# Designing an antibody Fv against a LuxR family protein

The target is a regulatory LuxR family protein from *Rubrivivax gelatinosus*.

Target sequence: MRAVAPRLETLSAREREVMAFVVAGHTSKEIARRLGISPLTVRKHRENLMRKLEVATTARLVALVGPRAGACG

Starting design, numbered sequentially along each chain: VH: QVQLQESGPGLVKPSETLSLTCTVSGFSVSSYDWSWIRQPPGKGLEWIGYIDSSGSTDFHSPLKSRVTISVDTSKNQFSLKLSSVTAADTAVYYCAKQKRNKNSLFILKLGFDYWGQGTLVTVSS VL: DIQMTQSPSSLSASVGDRVTITCRASENIGKFLAWYQQKQGKAPKLLLYAADNLEDGVPSRFSGSGSGTDYTLTISSLQPEDFATYFCQHNLIPPPTFGQGTKLEIK

Predicted structure:
């Protein structure tokens, strides 16, 4: 648990924004439209944030930081 | 037992600064994220801003230029200042604690699980 | 800002009724949604978080459902103490915003 907190602090403001939309279930196209940037740029932010959080999949990202994070038994 | 209590003047003149303090008992003010939320009489709720456990703040953008939120750890308090008030700032002001998932240390806010009783601040000549 | 719209704005119901209140977000909020009860003259009380998780101490007659943009609070059998105003609130990204409220009155 504590290992997640320091890694979260390395995320940029844009990466945190992208992370919130990803865990809410938005596609890269939807995020790009919302933020006024290209889908390629969104994918770069997504790759960077997932690398920084040491998660390989969106499902693991959602389990780590989503609204039900820590609800699994 | 967690308790939040707002205090401060109930009447503020136009153009002056509204100043409120929230006294926290039951938890350390430095361990959680805290918000100010207001409700004009008979109307809905508006989030004003927060201060997190690291001392970082963020504010609702229309209010940002007029709002300061700060913490006094020695008194276990956090405070709101809203400058240049008008009649539109008349409201019940609440302090509130941000709920966290028990296993999620820092990531996302889950709403507000503890609230003060609220204090009415009237802006009037 | 993400806008939260509640429906209906008010309703009258009798003790024992099943009551449903809806909340629509202006964009997908991914179940980052809370429900509050506010009695007149009191602070809001958290009922549900993450769309469908019951806060400790809240009676099981309260439940939540929904996903994406559309969410529902249900009271399965209305009790006298449930007459209040109910608010939804998203917490996906700052600023968190609230619905305009639904006033539940005794019939």
């Amino acid at each position: 648990m504590r290992a997640v907190a320091p890694r979260l602090e390395t995320l940029s403001a844009r990466e945190r924004e992208v992370m919130a939309f990803v865990v809410a279930g938005h596609t890269s196209k939807e995020i790009a439209r919302r933020l006024g940037i290209s889908p390629l740029t969104v994918r770069k932010h997504r790759e960077n944030l997932m690398r920084k959080l040491e998660v390989a999949t969106t499902a693991r990202l959602v389990a780590l930081v989503g609204p039900r994070a820590g609800a699994c038994g | 037992q967690v308790q939040l209590q707002e205090s401060g003047p109930g009447l503020v003149k136009p153009s002056e600064t509204l100043s409120l303090t929230c006294t926290v008992s039951g938890f350390s003010v430095s361990s959680y994220d805290w918000s100010w939320i207001r409700q004009p009489p008979g109307k809905g709720l508006e989030w004003i801003g927060y201060i997190d456990s690291s001392g970082s703040t963020d504010f609702h953008s229309p209010l940002k230029s007029r709002v300061t939120i700060s913490v006094d750890t020695s008194k276990n308090q956090f405070s709101l200042k809203l400058s240049s008030v008008t009649a539109a700032d008349t409201a019940v002001y609440y302090c509130a604690k941000q709920k966290r998932n028990k296993n999620s240390l820092f990531i996302l806010k889950l709403g507000f699980d503890y609230w003060g009783q609220g204090t009415l601040v009237t802006v009037s000549s | 800002d993400i806008q939260m719209t509640q429906s209906p704005s008010s309703l009258s119901a009798s003790v024992g009724d099943r009551v449903t209140i809806t909340c629509r977000a202006s964009e997908n909020i991914g179940k980052f949604l809370a429900w509050y009860q506010q009695k007149q003259g009191k602070a809001p009380k958290l009922l549900l978080y993450a769309a469908d998780n019951l806060e400790d101490g809240v009676p099981s007659r309260f439940s939540g459902s929904g996903s994406g943009t559309d969410y529902t609070l249900t009271i399965s059998s209305l009790q006298p103490e449930d007459f209040a105003t109910y608010f939804c609130q998203h917490n996906l990204i700052p600023p968190p915003t609230f619905g305009q409220g639904t006033k539940l009155e005794i019939k």

All structures and binding outcomes here are computed predictions, not measurements.

## Light-chain N28Y, I29V and A50K

Light-chain Asn28 hydrogen-bonds to target Ala24 and His26, Ile29 grazes target Ala24, and Ala50 rests on target Pro67. Are these replacements predicted to hurt binding?

Yes, binding suffers, and the starting sequence remains the working design. The variant cannot be placed reliably on the target, so its contacts are unknown. Larger side chains at 28 and 50 may fit poorly.

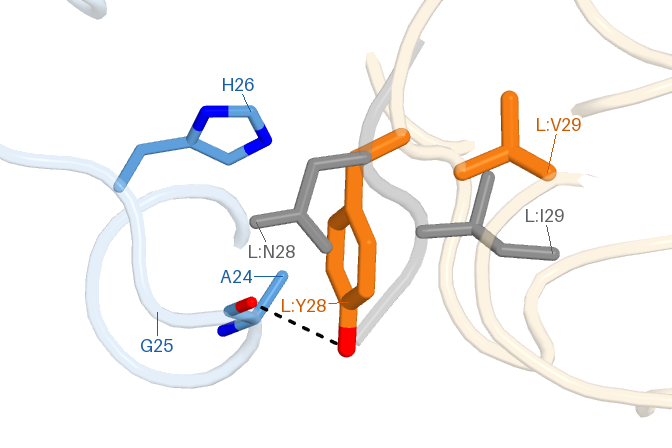
Light-chain N28Y and I29V near target Ala24 and His26, with old side chains gray, new ones orange and target residues blue. Dashes in these pictures mark polar contacts in a single prediction; only those that persist from model to model count as bonds in the text.

## Heavy-chain L105G and F106E, light-chain F32Y

Light-chain Phe32 lies against target Val23, Gly66 and Pro67. Heavy-chain Leu105 has no lasting contact, and Phe106 brushes target Leu8. Is this variant a predicted improvement?

No, it is roughly equal and is set aside. Tyr32 still meets target Val23 and Pro67 but loses Gly66, suggesting that either aromatic ring can cover most of this patch.

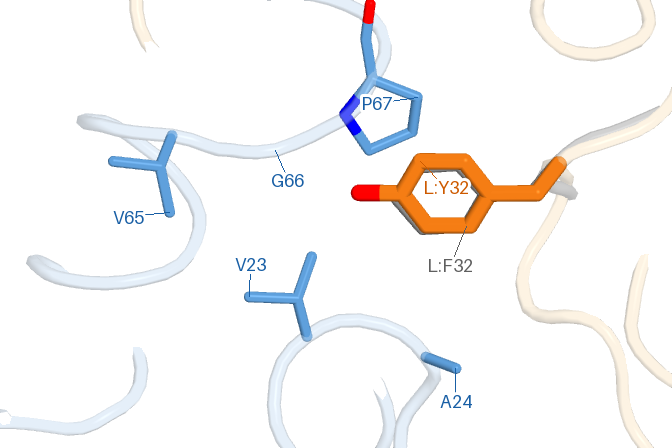
Light-chain F32Y beside target Val23, Gly66 and Pro67.

## Heavy-chain K109F, light-chain N28K and I93V

Light-chain Asn28 bonds to target Ala24 and His26, and Ile93 touches target Phe21. Heavy-chain Lys109 has no steady partner. Would you keep this variant or drop it?

Keep it: predicted binding improves greatly, and it becomes the working design. Lys28 retains target His26, bonds to the Gly25 backbone instead of Ala24, and forms a salt bridge with Glu30. Val93 still touches target Phe21, while Phe109 makes no stable contact. Lysine's reach and positive charge offer a likely explanation, though all three replacements arrive together.

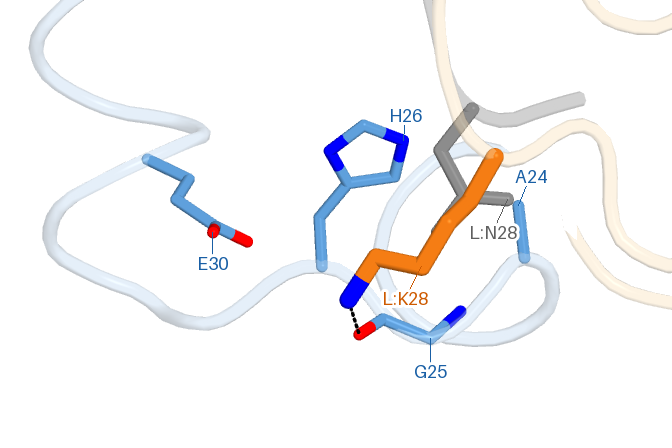
Light-chain N28K with target Gly25, His26 and Glu30.

## Heavy-chain I107E, light-chain K31N and F32L

Heavy-chain Ile107 now leans on target Arg16. Light-chain Lys31 skims target Pro67, and Phe32 covers target Val23, Gly66 and Pro67. Is the variant expected to bind more tightly?

No, predicted binding is far weaker, and the working design stands. No reliable arrangement emerges. Losing the aromatic ring or putting a charge at 107 could be responsible.

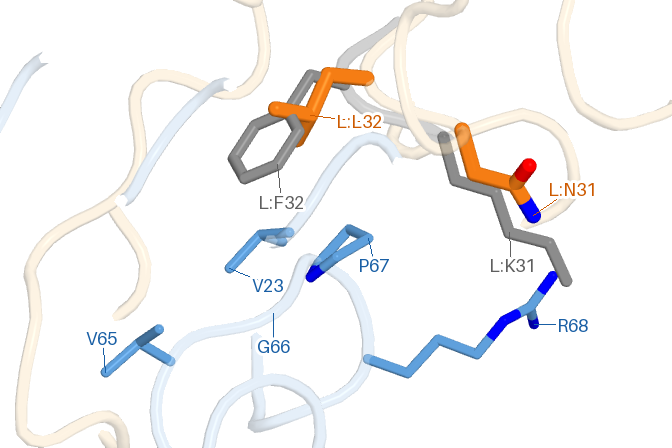
Light-chain F32L and K31N near target Val23, Pro67 and Arg68.

## Light-chain K28N and V93I

These replacements restore two starting residues while leaving heavy-chain Phe109. Lys28 engages target Gly25, His26 and Glu30, and Val93 meets target Phe21. Does reverting hurt?

Yes, modelled binding weakens, so Lys28 and Val93 stay. Asn28 regains the target Ala24 backbone but has no bridge to Glu30, while Ile93 keeps the same partner as valine. The pair therefore matters, and the contacts point to the lysine as the likelier contributor.

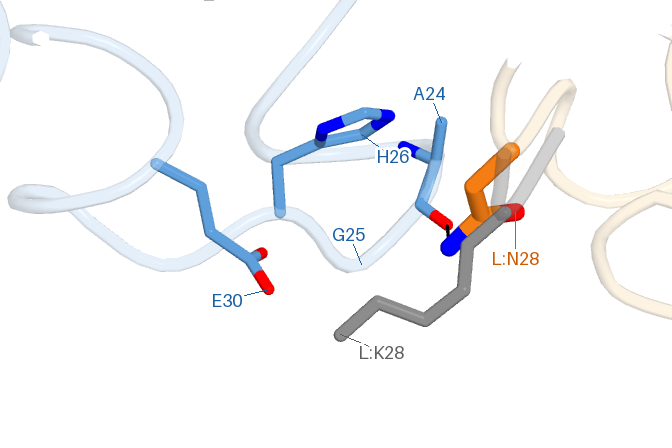
Light-chain K28N with target Ala24, His26 and Glu30.

## Heavy-chain Q98N, light-chain K31D

Heavy-chain Gln98 has no steady target contact, and light-chain Lys31 only skims target Pro67. How does the predicted favourability of binding change?

It goes up, and this becomes the working design. Asp31 forms a salt bridge with target Arg68, which also gains a hydrogen bond with the light-chain Ala50 backbone. Asn98 stays unengaged, so the gain probably comes from exchanging a positive charge for a negative one beside the arginine.

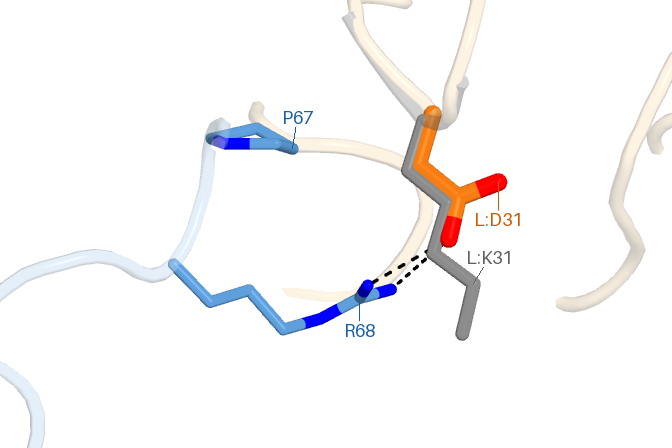
Light-chain K31D beside target Pro67 and Arg68.

## Heavy-chain D33L and N101L, light-chain D31E

Heavy-chain Asn101 hydrogen-bonds to the target Gly66 backbone, while Asp33 has no regular partner. Light-chain Asp31 pairs with target Arg68. Would these replacements cost any binding?

Yes, predicted binding suffers, and none is kept. Glu31 preserves the salt bridge, but Leu101, whose side chain cannot hydrogen-bond, rests on target Gly70. The binder shifts, separating heavy-chain Leu110 from target Pro67 and breaking light-chain Ala50's bond to target Arg68. The lost hydrogen bonds may have helped position it.

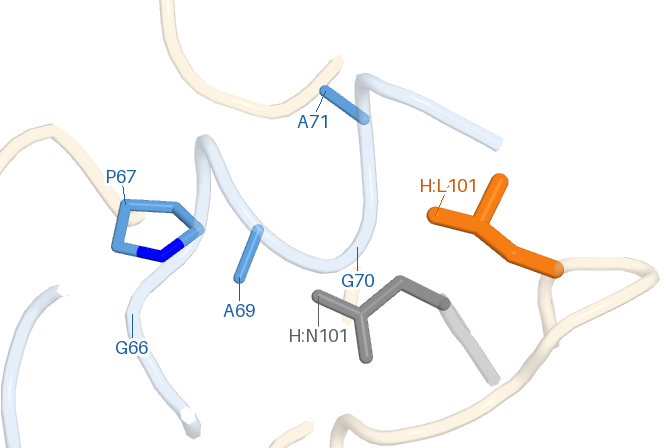
Heavy-chain N101L near target Gly66, Pro67 and Gly70.

## Heavy-chain R100K, light-chain G30D

Heavy-chain Arg100 has no persistent contact, while light-chain Gly30 lightly touches target Val23, Ala24 and Pro67. Does this variant improve on the working design?

No, it is predicted to be a large step backward and is discarded. Its placement is uncertain. Aspartate may crowd a charge against nonpolar residues, or the loop may need glycine's flexibility.

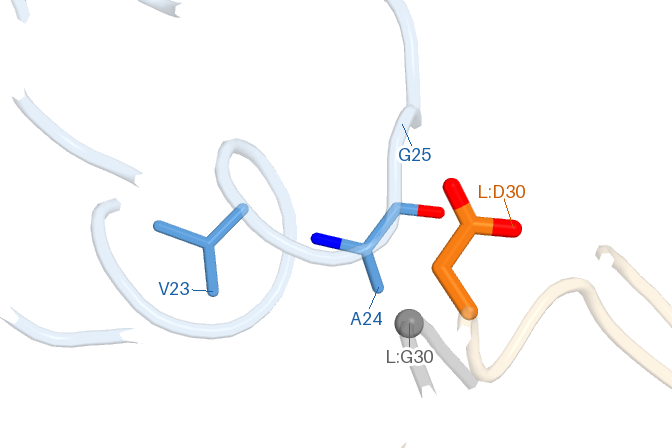
Light-chain G30D beside target Val23, Ala24 and Gly25.

## Heavy-chain D33V and L105F, light-chain I29P

Heavy-chain Leu105 now contacts target Val4, Leu8 and Arg16, while Asp33 remains unengaged. Light-chain Ile29 grazes target Ala24. Is this variant worth keeping?

Either choice would do: computed binding hardly shifts, and the working design stays. Phe105 retains only target Leu8, Pro29 still grazes target Ala24, and Val33 finds no partner. Extra bulk at 105 appears to offer little.

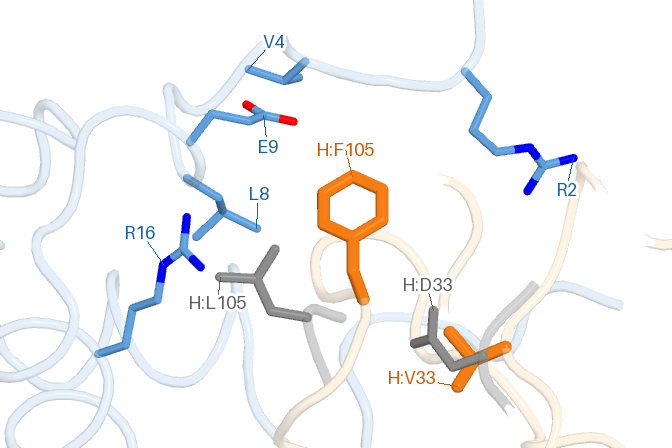
Heavy-chain L105F and D33V, with target Val4, Leu8 and Arg16.

## Heavy-chain K102Q and S104E, light-chain E27L

Light-chain Glu27 forms a salt bridge with target Arg34. Heavy-chain Lys102 brushes target Gly70, and Ser104 has no steady contact. Does the variant bind more tightly?

No, predicted binding is essentially unchanged, and it is not adopted. Leu27 lies against target Phe21, His26 and Arg34, so nonpolar packing may compensate for the lost bridge. Gln102 makes only glancing contacts, and Glu104 none that last.

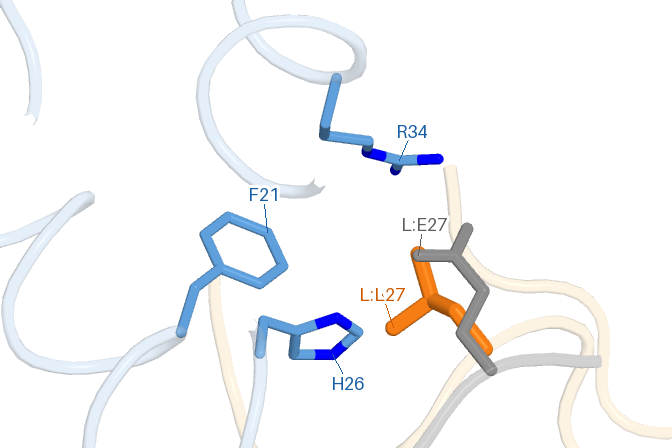
Light-chain E27L with target Phe21, His26 and Arg34.

## Heavy-chain S31G, light-chain D52I and N53R

Light-chain Asp52 forms a salt bridge with target Arg68, which Asn53 just reaches. Heavy-chain Ser31 has no stable partner. Do these replacements hurt?

No, modelled binding is about the same, and the working design is retained. Ile52 and Arg53 both press against target Arg68, and heavy-chain Asn101 gains a bond to the target Ala69 backbone. These contacts may offset losing the bridge and bringing like charges together.

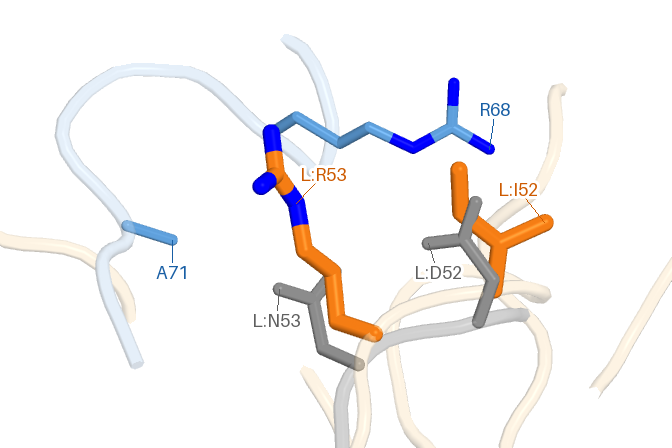
Light-chain N53R and D52I near target Arg68 and Ala71.

## Heavy-chain D52S, K99L and L105I

Heavy-chain Asp52 and Lys99 lack steady contacts, while Leu105 touches target Val4, Leu8 and Arg16. Does binding become more or less favourable?

It is predicted to become more favourable, and all three replacements join the working design. Leu99 settles against target Ala71 and Gly73, and Ile105 keeps target Leu8 and Arg16. Heavy-chain Asn101 and Lys102 gain bonds to the target Gly70 backbone, and light-chain Tyr49 meets target Ala71. Ser52 stays unengaged. Leucine plausibly helps seat the target's tail, though no variant isolates it.

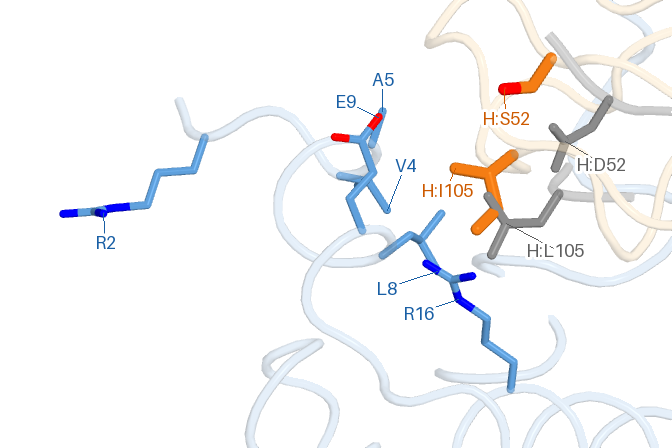
Heavy-chain L105I and D52S, with target Val4, Leu8 and Arg16.

## Heavy-chain I105Y, light-chain I29V and L92Q

Heavy-chain Ile105 meets target Leu8 and Arg16. Light-chain Leu92 covers target Ala20, Phe21 and Ala24, and Ile29 grazes that last residue. Should we expect these replacements to harm binding?

Yes, predicted binding suffers badly, and they are dropped. There is no dependable structure to inspect. Polar glutamine may suit the hydrophobic patch poorly, but the other replacements could contribute.

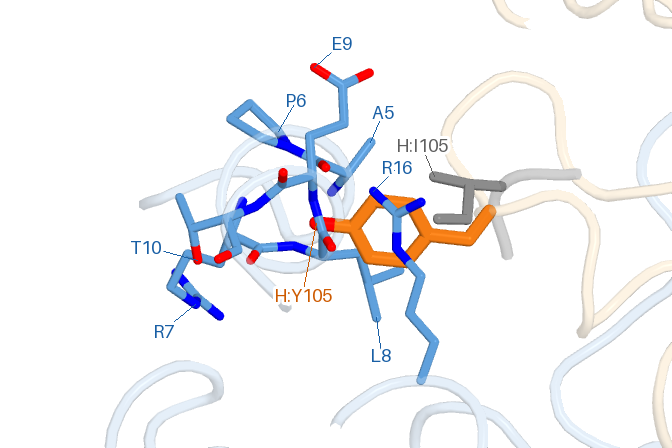
Heavy-chain I105Y near target Leu8, Glu9 and Arg16.

## Heavy-chain L99F, light-chain G30S and N53D

Heavy-chain Leu99 rests on target Ala71 and Gly73. Light-chain Gly30 skims target Ala24 and Pro67, and Asn53 brushes target Arg68. Is an improvement predicted?

No, the variant is far worse and is rejected. Phe99 loses leucine's contacts, and heavy-chain Tyr32, Lys97 and Arg100 lose their holds on target Cys72 or Gly73. Ser30 presses on target Ala24, while Asp53 scarcely reaches target Arg68. The ring may dislodge the tail, serine may crowd the helix, or both.

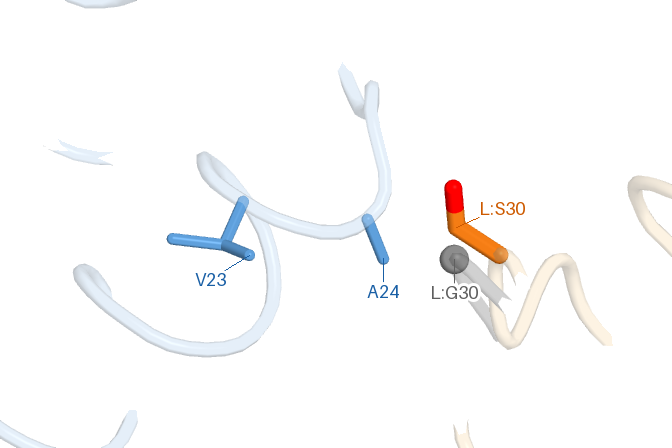
Light-chain G30S beside target Val23 and Ala24.

## Heavy-chain F106I, light-chain F32T

Heavy-chain Phe106 now lies against target Arg16, and light-chain Phe32 spans target Val23, Gly66 and Pro67. Would you keep these replacements or drop them?

Drop them: computed binding falls sharply. Thr32 retains only target Pro67, and Ile106 hardly reaches target Arg16. Light-chain Lys28 gains packing against target Gly25 but loses its bridge to Glu30. The smaller, branched side chains probably cannot cover the surfaces that the rings do.

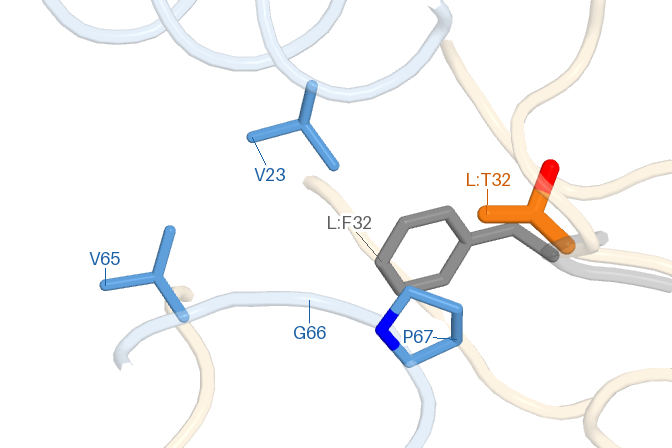
Light-chain F32T with target Val23, Gly66 and Pro67.

## Heavy-chain S104Y, light-chain E27L and I29Y

Heavy-chain Ser104 brushes target Leu8. Light-chain Glu27 pairs with target Arg34, and Ile29 grazes target Ala24. Does this variant bind more tightly than the working design?

No, predicted binding is much weaker, and the working design stands. No trustworthy placement emerges. Since an earlier variant tolerates E27L, crowding by one or both tyrosines is the likelier cause.

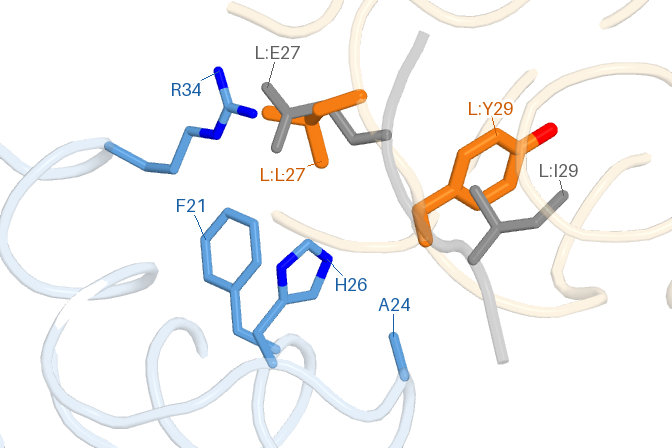
Light-chain E27L and I29Y near target Phe21, Ala24 and Arg34.

## What this target wants from a binder

The best design carries heavy-chain D52S, Q98N, K99L, L105I and K109F with light-chain N28K, K31D and I93V. It is predicted to bind far better than the start, with a confidently modelled interface.

Final design: VH: QVQLQESGPGLVKPSETLSLTCTVSGFSVSSYDWSWIRQPPGKGLEWIGYISSSGSTDFHSPLKSRVTISVDTSKNQFSLKLSSVTAADTAVYYCAKNLRNKNSIFILFLGFDYWGQGTLVTVSS VL: DIQMTQSPSSLSASVGDRVTITCRASEKIGDFLAWYQQKQGKAPKLLLYAADNLEDGVPSRFSGSGSGTDYTLTISSLQPEDFATYFCQHNLVPPPTFGQGTKLEIK

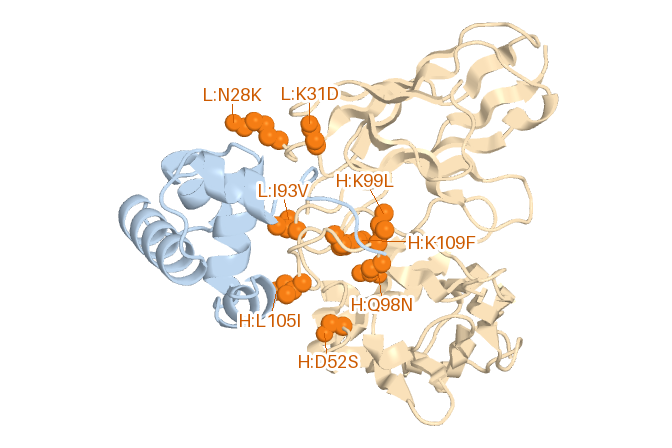
The final complex, with the target pale blue, the binder pale orange and side chains that differ from the start as orange spheres.

On the light chain, the predictions favor complementary charges: lysine at 28 for target Glu30 and aspartate at 31 for target Arg68. The salt bridges from light-chain Glu27 and Asp52 appear more negotiable when packing replaces them. An aromatic ring at 32 suits target Val23 and Pro67, while nonpolar side chains at 92 and 93 suit the helix around target Phe21.

On the heavy chain, they favor leucine at 99 against the target's tail and asparagine at 101 for hydrogen bonds to the target backbone. Hydrophobic residues at 105 to 108 cover target Leu8, Arg16, Ala20 and Val65, although an early variant tolerates glycine at 105 and glutamate at 106.

The predictions discourage replacing light-chain Gly30, removing the ring at light-chain 32, or making light-chain 92 polar. Aromatic bulk at light-chain 29 or heavy-chain 99 and 104 also looks risky. Each warning comes from replacements made in combination, so it marks a likely cause rather than an isolated one.